# Nanobody Notebook: Holo-[acyl-carrier-protein] Synthase

The target is holo-[acyl-carrier-protein] synthase from an Actinomycetes bacterium.

Target sequence: MSQLPGVGIDLLEISRLEVALKRRPGLKLRLFDPGEIEFCERSRRPARQLATRFCAKEATIKALGLRSANMRDIVVCGGGMEPPRILLKGHAARVARDNGVSVSISLTHERGMAAAVAVTTRP

Starting nanobody, numbered sequentially from its first residue: QVQLQESGGGLVQPGGSLRLSCAASGLVDSILAMGWFRQAPGKEREFVAMIRLITGSTDYADSVKGRFTISRDNGKNTVYLQMDSLKPEDTAVYYCAAAEESPFRGREPDEYDSWGQGTQVTVSS

Every structure here was modelled, and every change in binding was computed rather than measured.

## CDR2 and CDR3 beside Arg16 and Arg67

The first step paired Gly56→Tyr in CDR2 with Pro103→His in CDR3. In the starting design, the first template, Gly56 only grazed target Arg16, and Pro103 made light contact with target Arg67 and Ser68. Together the replacements were predicted to be harmful, so the template stayed as it was. The model no longer settled on a trustworthy placement, leaving no new contacts to read. Two larger side chains in places of slight contact may have been hard to fit, but the pair cannot be separated here.

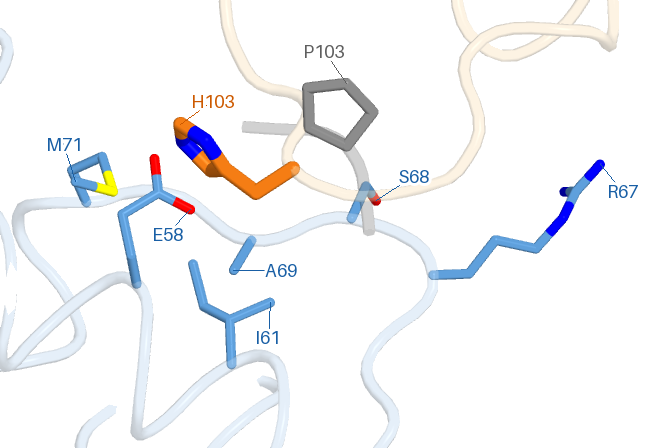
Pro103→His, with the old side chain in gray, the new one in orange and target residues including Glu58, Arg67 and Ser68 in blue. Here and below, any dashes link polar atoms that lie close in one sampled model; the text goes by what most predictions agree on, which may be fewer bonds.

The next step was Asp110→Glu in CDR3. Asp110 lay against target Arg67 and formed a salt bridge with it. The replacement was predicted to be harmless, with no clear gain, and the template was kept. Glu110 merely brushed Arg67, and Ser102 lost its contact with target Met71. Glutamate keeps the negative charge, which may be why the lost salt bridge cost so little.

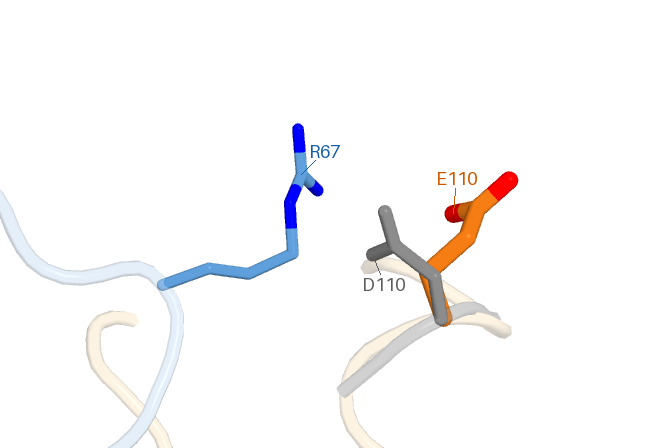
Asp110→Glu beside target Arg67.

## From the Arg24 edge to Glu58 and Arg67

This step joined Val28→Ile in CDR1 to Ser102→Thr in CDR3. Val28 offered a backbone hydrogen bond to target Arg24. Ser102 did more: it hydrogen-bonded to target Glu58, paired backbone to backbone with Ala69 and rested against Met71. Predicted affinity decreased, and the template was unchanged. No dependable interface emerged from the model. Threonine's extra methyl group may have crowded the Ser102 site, though this step alone could not assign the blame.

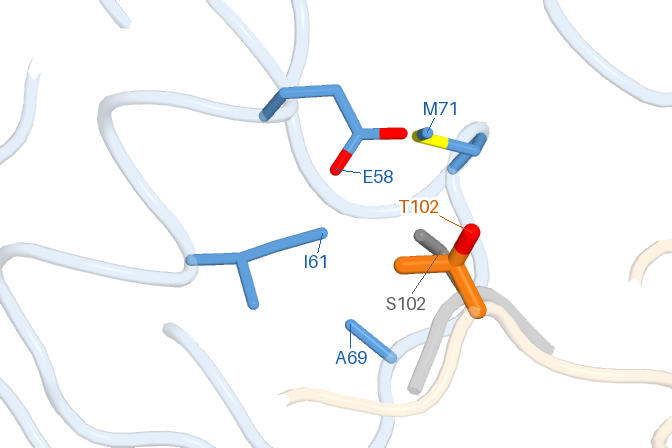
Ser102→Thr, with target residues Glu58, Ile61, Ala69 and Met71.

Ile31→Gln in CDR1 and Glu111→Asp in CDR3 were then tried together. Ile31 made a backbone hydrogen bond to target Arg24, while Glu111 lay along target Arg67. The pair was predicted to destabilize the complex and was not carried forward. Its binding arrangement was too uncertain to interpret. Aspartate is shorter than glutamate and may reach Arg67 less well, but the glutamine could equally have been responsible.

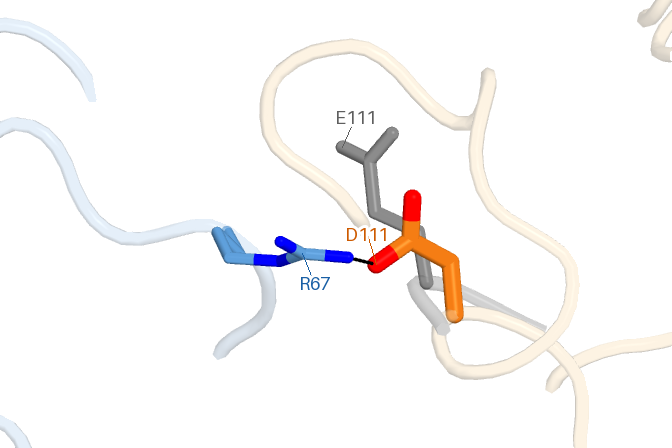
Glu111→Asp near target Arg67.

Another pair followed: Ser30→Arg in CDR1 and Phe104→Ile in CDR3. Ser30 sat against target Arg30. Phe104 covered target Lys62, Leu66 and Arg67, and also shared a backbone-to-backbone hydrogen bond with Arg67. Predicted affinity decreased, so the template remained in place. The contacts could not be modelled with confidence. Arginine facing Arg30 would set two positive charges close together, a plausible cost, but the effect of Phe104→Ile remained unresolved.

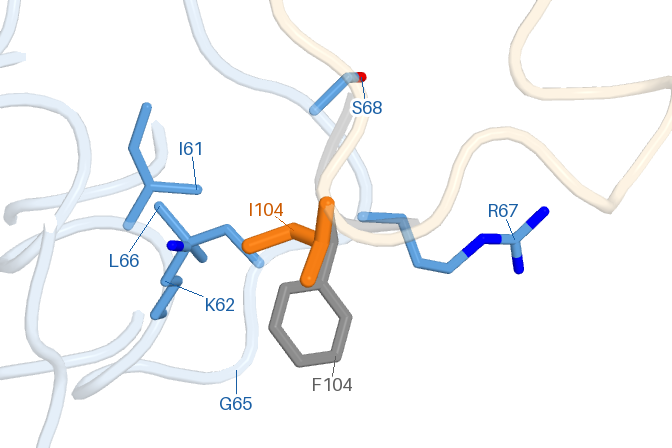
Phe104→Ile, with target residues including Lys62, Leu66 and Arg67.

Asp29→Tyr came next, alone, in CDR1. Asp29 made a backbone hydrogen bond to target Arg24 and also lay against that residue. The replacement was predicted to be harmful and was set aside. The model gave no reliable new placement. Tyrosine is bulkier and lacks aspartate's negative charge, which probably suited the positively charged Arg24.

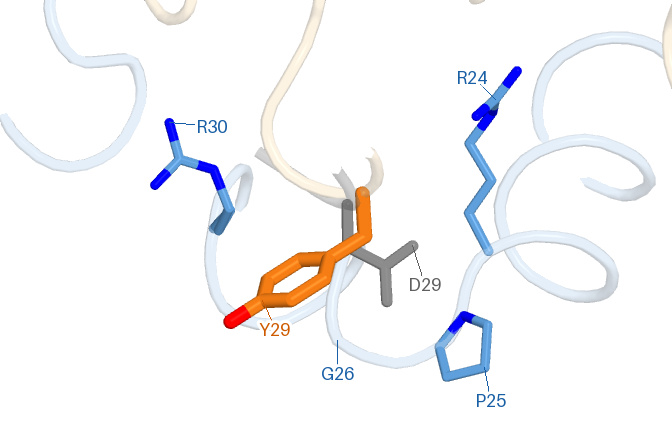
Asp29→Tyr, with target residues Arg24, Pro25, Gly26 and Arg30.

The following step returned to CDR3 with Pro103→Asp. As before, Pro103 made only slight contact with target Arg67 and Ser68. The change was predicted to destabilize the complex, and the template kept its proline. Once again, no firm binding arrangement resulted. An acid near Arg67 might have looked favorable on charge alone, so the contacts do not explain this result.

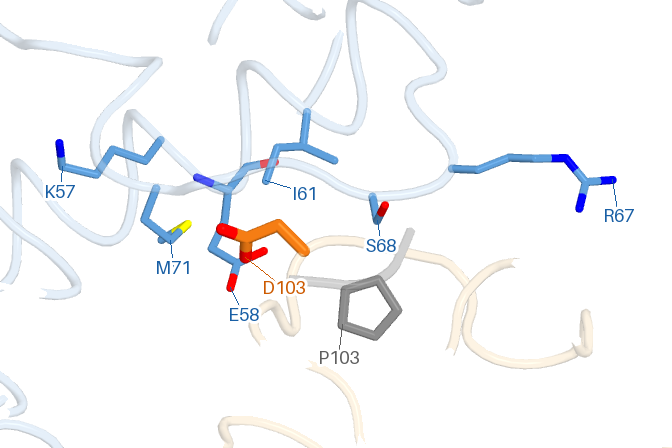
Pro103→Asp, with the variant laid onto the earlier design's pose near target residues including Glu58, Arg67 and Ser68.

## The Leu17 pocket and the Arg24–Arg30 edge

Ile54→Phe tested the greasy center of CDR2. Ile54 nestled among target Leu17, Ala20, Leu27, Leu31 and Phe54. Predicted affinity decreased, and isoleucine stayed in the template. The modelled complex lost its clear placement. Phenylalanine is also apolar, so size is the likelier problem: its larger ring may not fit where isoleucine did.

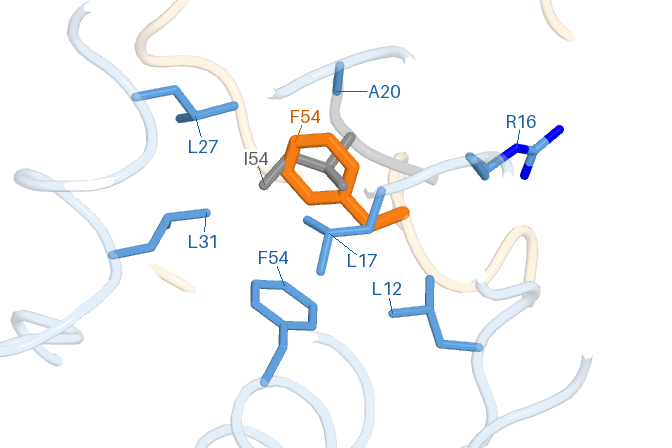
Ile54→Phe among target residues including Leu17, Leu27, Leu31 and Phe54.

Val28→Ile was next tried by itself in CDR1, where Val28 gave a backbone hydrogen bond to target Arg24. Predicted affinity was essentially unchanged, and the template was retained. Ile28 made the same backbone hydrogen bond, which does not depend on the side chain. That makes Ser102→Thr the likelier source of trouble in the earlier pair.

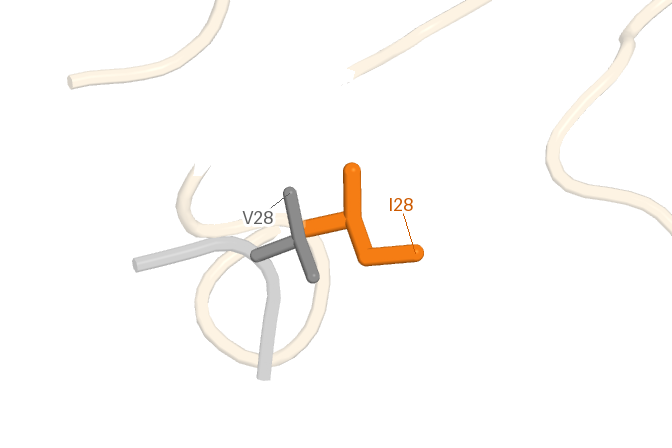
Val28→Ile, with no target residue close enough to be drawn.

At the neighboring Ser30, which rested against target Arg30, the step was Ser30→Glu. It was predicted to be harmless, but no improvement, so serine stayed. Glu30 formed a salt bridge and a backbone hydrogen bond with Arg30. Asp29 also gained a backbone hydrogen bond to Arg30, and Thr55 gained contacts with target Leu12 and Phe54. Against this, Val28 lost its hydrogen bond to Arg24, Leu32 its contact with Leu31, and Glu101 its contact with Asn70. The favorable new charge pair was probably offset by these losses.

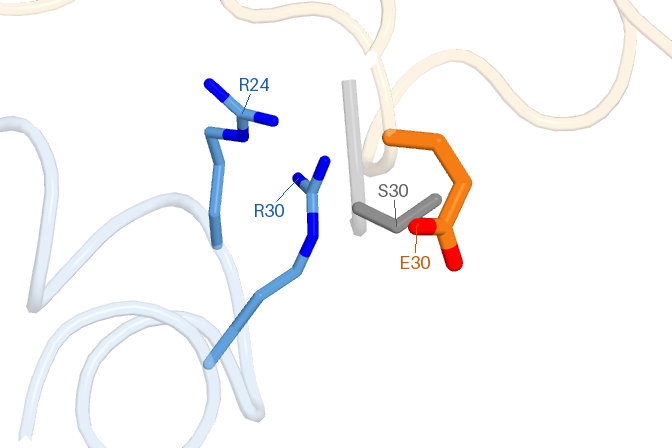
Ser30→Glu, with target residues Arg24 and Arg30.

## CDR2 at Arg16 and CDR3 along Ser68–Met71

Thr55→Ser trimmed one methyl group from CDR2. Thr55 made a backbone hydrogen bond to target Arg16. The replacement was predicted to be helpful, and Ser55 entered the template. The hydrogen bond to Arg16 persisted. Phe104 gained contact with target Gly65, while Ser102 lost contact with Met71 and Asp110 no longer lay against Arg67. These mixed changes do not clearly explain the gain.

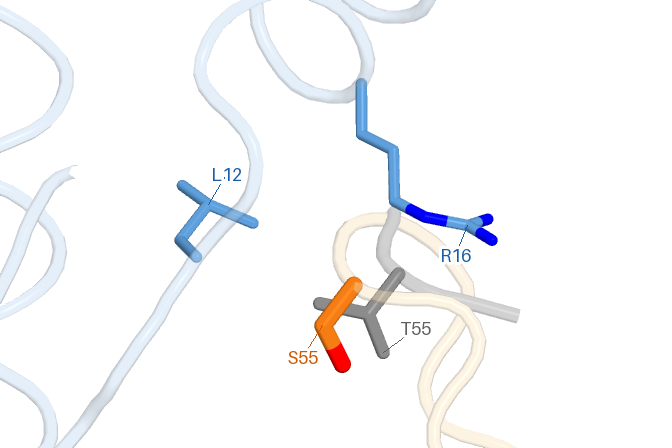
Thr55→Ser, with target residues Leu12 and Arg16.

On this new template, Gly56→Val in CDR2 was paired with Ser102→Asp in CDR3. Gly56 grazed target Arg16; Ser102 hydrogen-bonded to target Glu58 and paired with the backbone of Ala69. Predicted affinity decreased, and neither replacement was kept. Val56 gained contact with Arg16, and Asp102 touched target Ile61 and Met71 while keeping the backbone pairing. But Asp102 also stood near Glu58, and repulsion between the two negative charges may have outweighed those gains.

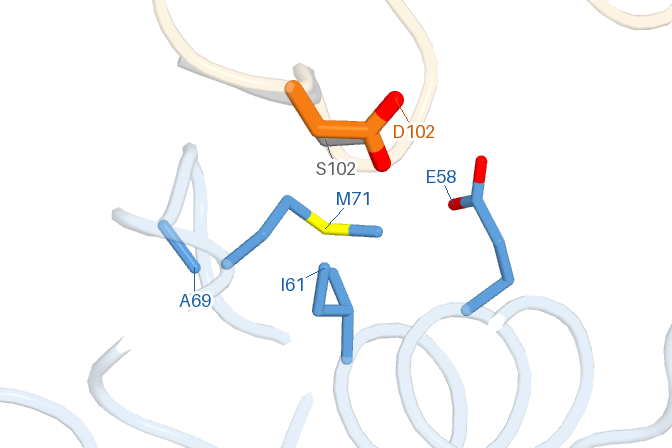
Ser102→Asp, with target residues Glu58, Ile61, Ala69 and Met71.

Ser102→Thr was then tested alone, against the same hydrogen bond to target Glu58 and backbone pairing with Ala69. It was predicted to be harmful, leaving Ser102 in the template. No confident interface could be read from the model. Threonine retains the hydroxyl group, so its added bulk is the more likely difficulty.

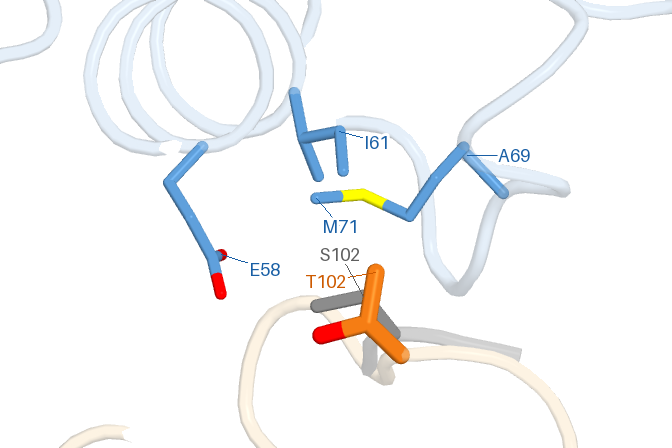
Ser102→Thr, with target residues Glu58, Ile61, Ala69 and Met71.

Two acids changed together in CDR3: Glu101→Leu and Glu108→Tyr. Glu101 hydrogen-bonded to target Ser68 and lay against Ala69 and Asn70, while Glu108 rested on target Arg67. The pair was predicted to stabilize the complex, and both replacements joined the template. Leu101 gave up the hydrogen bond but kept its contacts with Ala69 and Asn70; Tyr108 still covered Arg67. Ser102 regained Met71, while Phe104 lost Gly65 and Leu66. Apolar leucine beside Ala69 and an aromatic ring on Arg67 are both plausible contributors, but their shares are unknown.

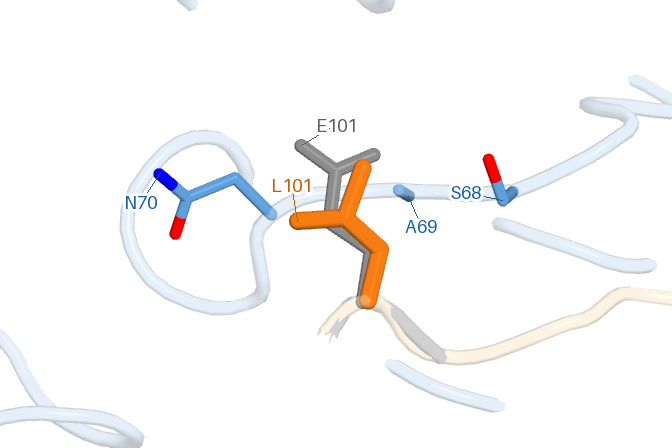
Glu101→Leu, with target residues Ser68, Ala69 and Asn70.

## Around Leu31, the CDR2 edge and Lys62

Leu32→Ile altered a CDR1 side chain that lay against target Leu31. The replacement was predicted to be severely harmful, and leucine was retained. Ile32 only skimmed target Leu27 and Leu31. The two side chains are equally greasy and contain the same number of atoms, so the difference in shape probably mattered.

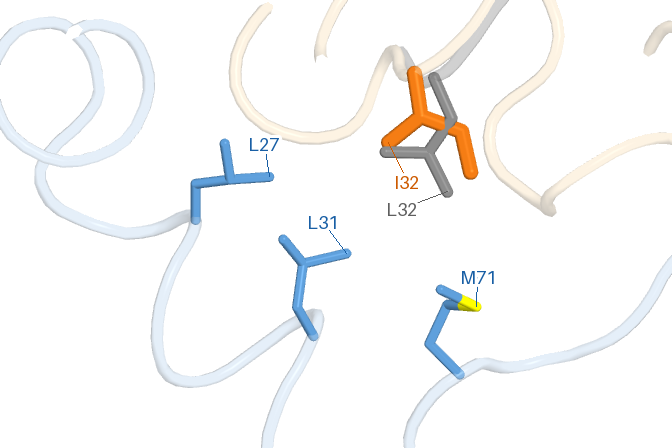
Leu32→Ile, with target residues Leu27, Leu31 and Met71.

Ser57→Arg turned to a CDR2 residue with no steady contact to the target. Predicted affinity increased, and Arg57 became part of the template. Its side chain formed a salt bridge with target Asp10 and a hydrogen bond to the backbone of Leu11. Attraction between opposite charges likely accounts for much of the gain.

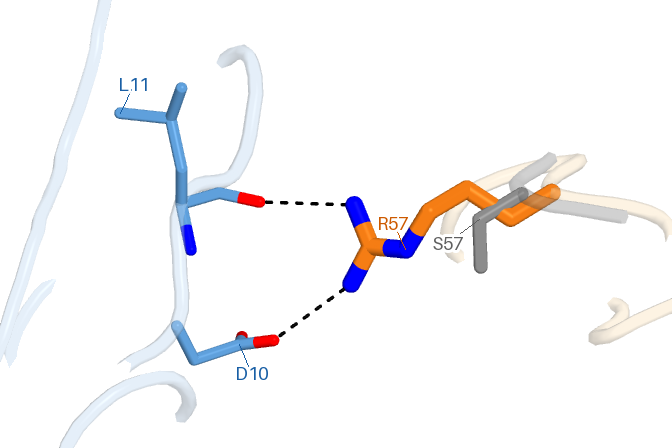
Ser57→Arg, with target residues Asp10 and Leu11.

Phe104→Gly removed a large CDR3 side chain. Phe104 touched target Ile61, Lys62 and Arg67, and paired backbone to backbone with Arg67. The replacement was predicted to be helpful and was carried forward. Gly104 preserved the backbone pairing but lost the side-chain contacts. Elsewhere, binder Arg52 gained a salt bridge with target Glu58, although Arg57 now sat near the like-charged Lys62. The new salt bridge may have helped offset the lost contacts, but the contacts do not fully explain the gain.

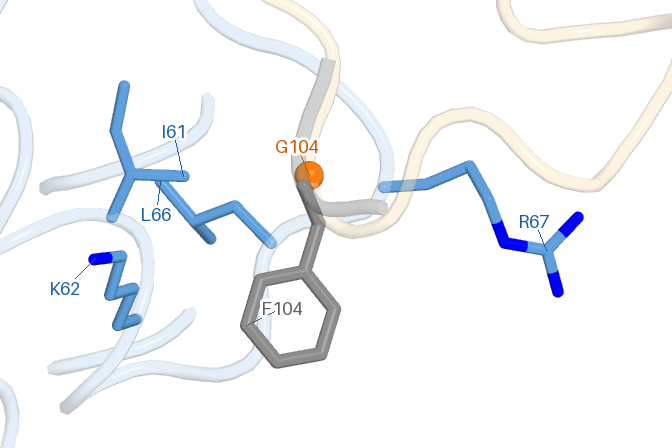
Phe104→Gly, with target residues Ile61, Lys62, Leu66 and Arg67.

## The resulting interface

The best design carried Thr55→Ser, Ser57→Arg, Glu101→Leu, Phe104→Gly and Glu108→Tyr. Its predicted affinity was far higher than the starting design's, and its modelled interface was confident.

Best nanobody: QVQLQESGGGLVQPGGSLRLSCAASGLVDSILAMGWFRQAPGKEREFVAMIRLISGRTDYADSVKGRFTISRDNGKNTVYLQMDSLKPEDTAVYYCAAAELSPGRGRYPDEYDSWGQGTQVTVSS

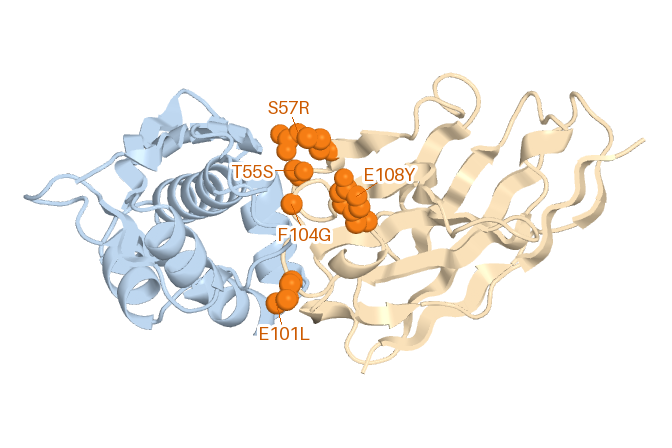
The whole final complex, with the target in pale blue, the binder in pale orange and the side chains that differ from the start as orange spheres.

## What this target wants from a binder

The predictions favored a greasy core flanked by well-placed charges. Leu32 and Ile54 filled the core; the closely related Ile32 and the larger Phe54 were both unfavorable. Along the Arg24 edge, backbone hydrogen bonds from positions 28, 29 and 31 mattered. Position 28 accepted valine or isoleucine, position 29 favored aspartate over tyrosine, and position 30 tolerated serine or glutamate. Arginine at 30 remains a doubtful choice, having been tested only in a pair.

In CDR2, the predictions favored small Ser55 and positively charged Arg57, which reached Asp10. Glycine at 56 is the cautious choice, since its larger replacements were tried only alongside others. In CDR3, Ser102 suited Glu58 and Ala69: threonine was unfavorable, and aspartate risked repulsion, though it too was tested in a pair. Pro103 was better left alone.

Leu101 and Tyr108 were favorable together, without proof that each helps alone. Gly104 was favored over phenylalanine, whereas isoleucine there was never tested separately. Near Arg67, an acid at 110 suited the site, and Glu111 is worth keeping, though its only replacement was also paired. Above all, the predictions advise against adding bulk at tight positions or placing like charges face to face.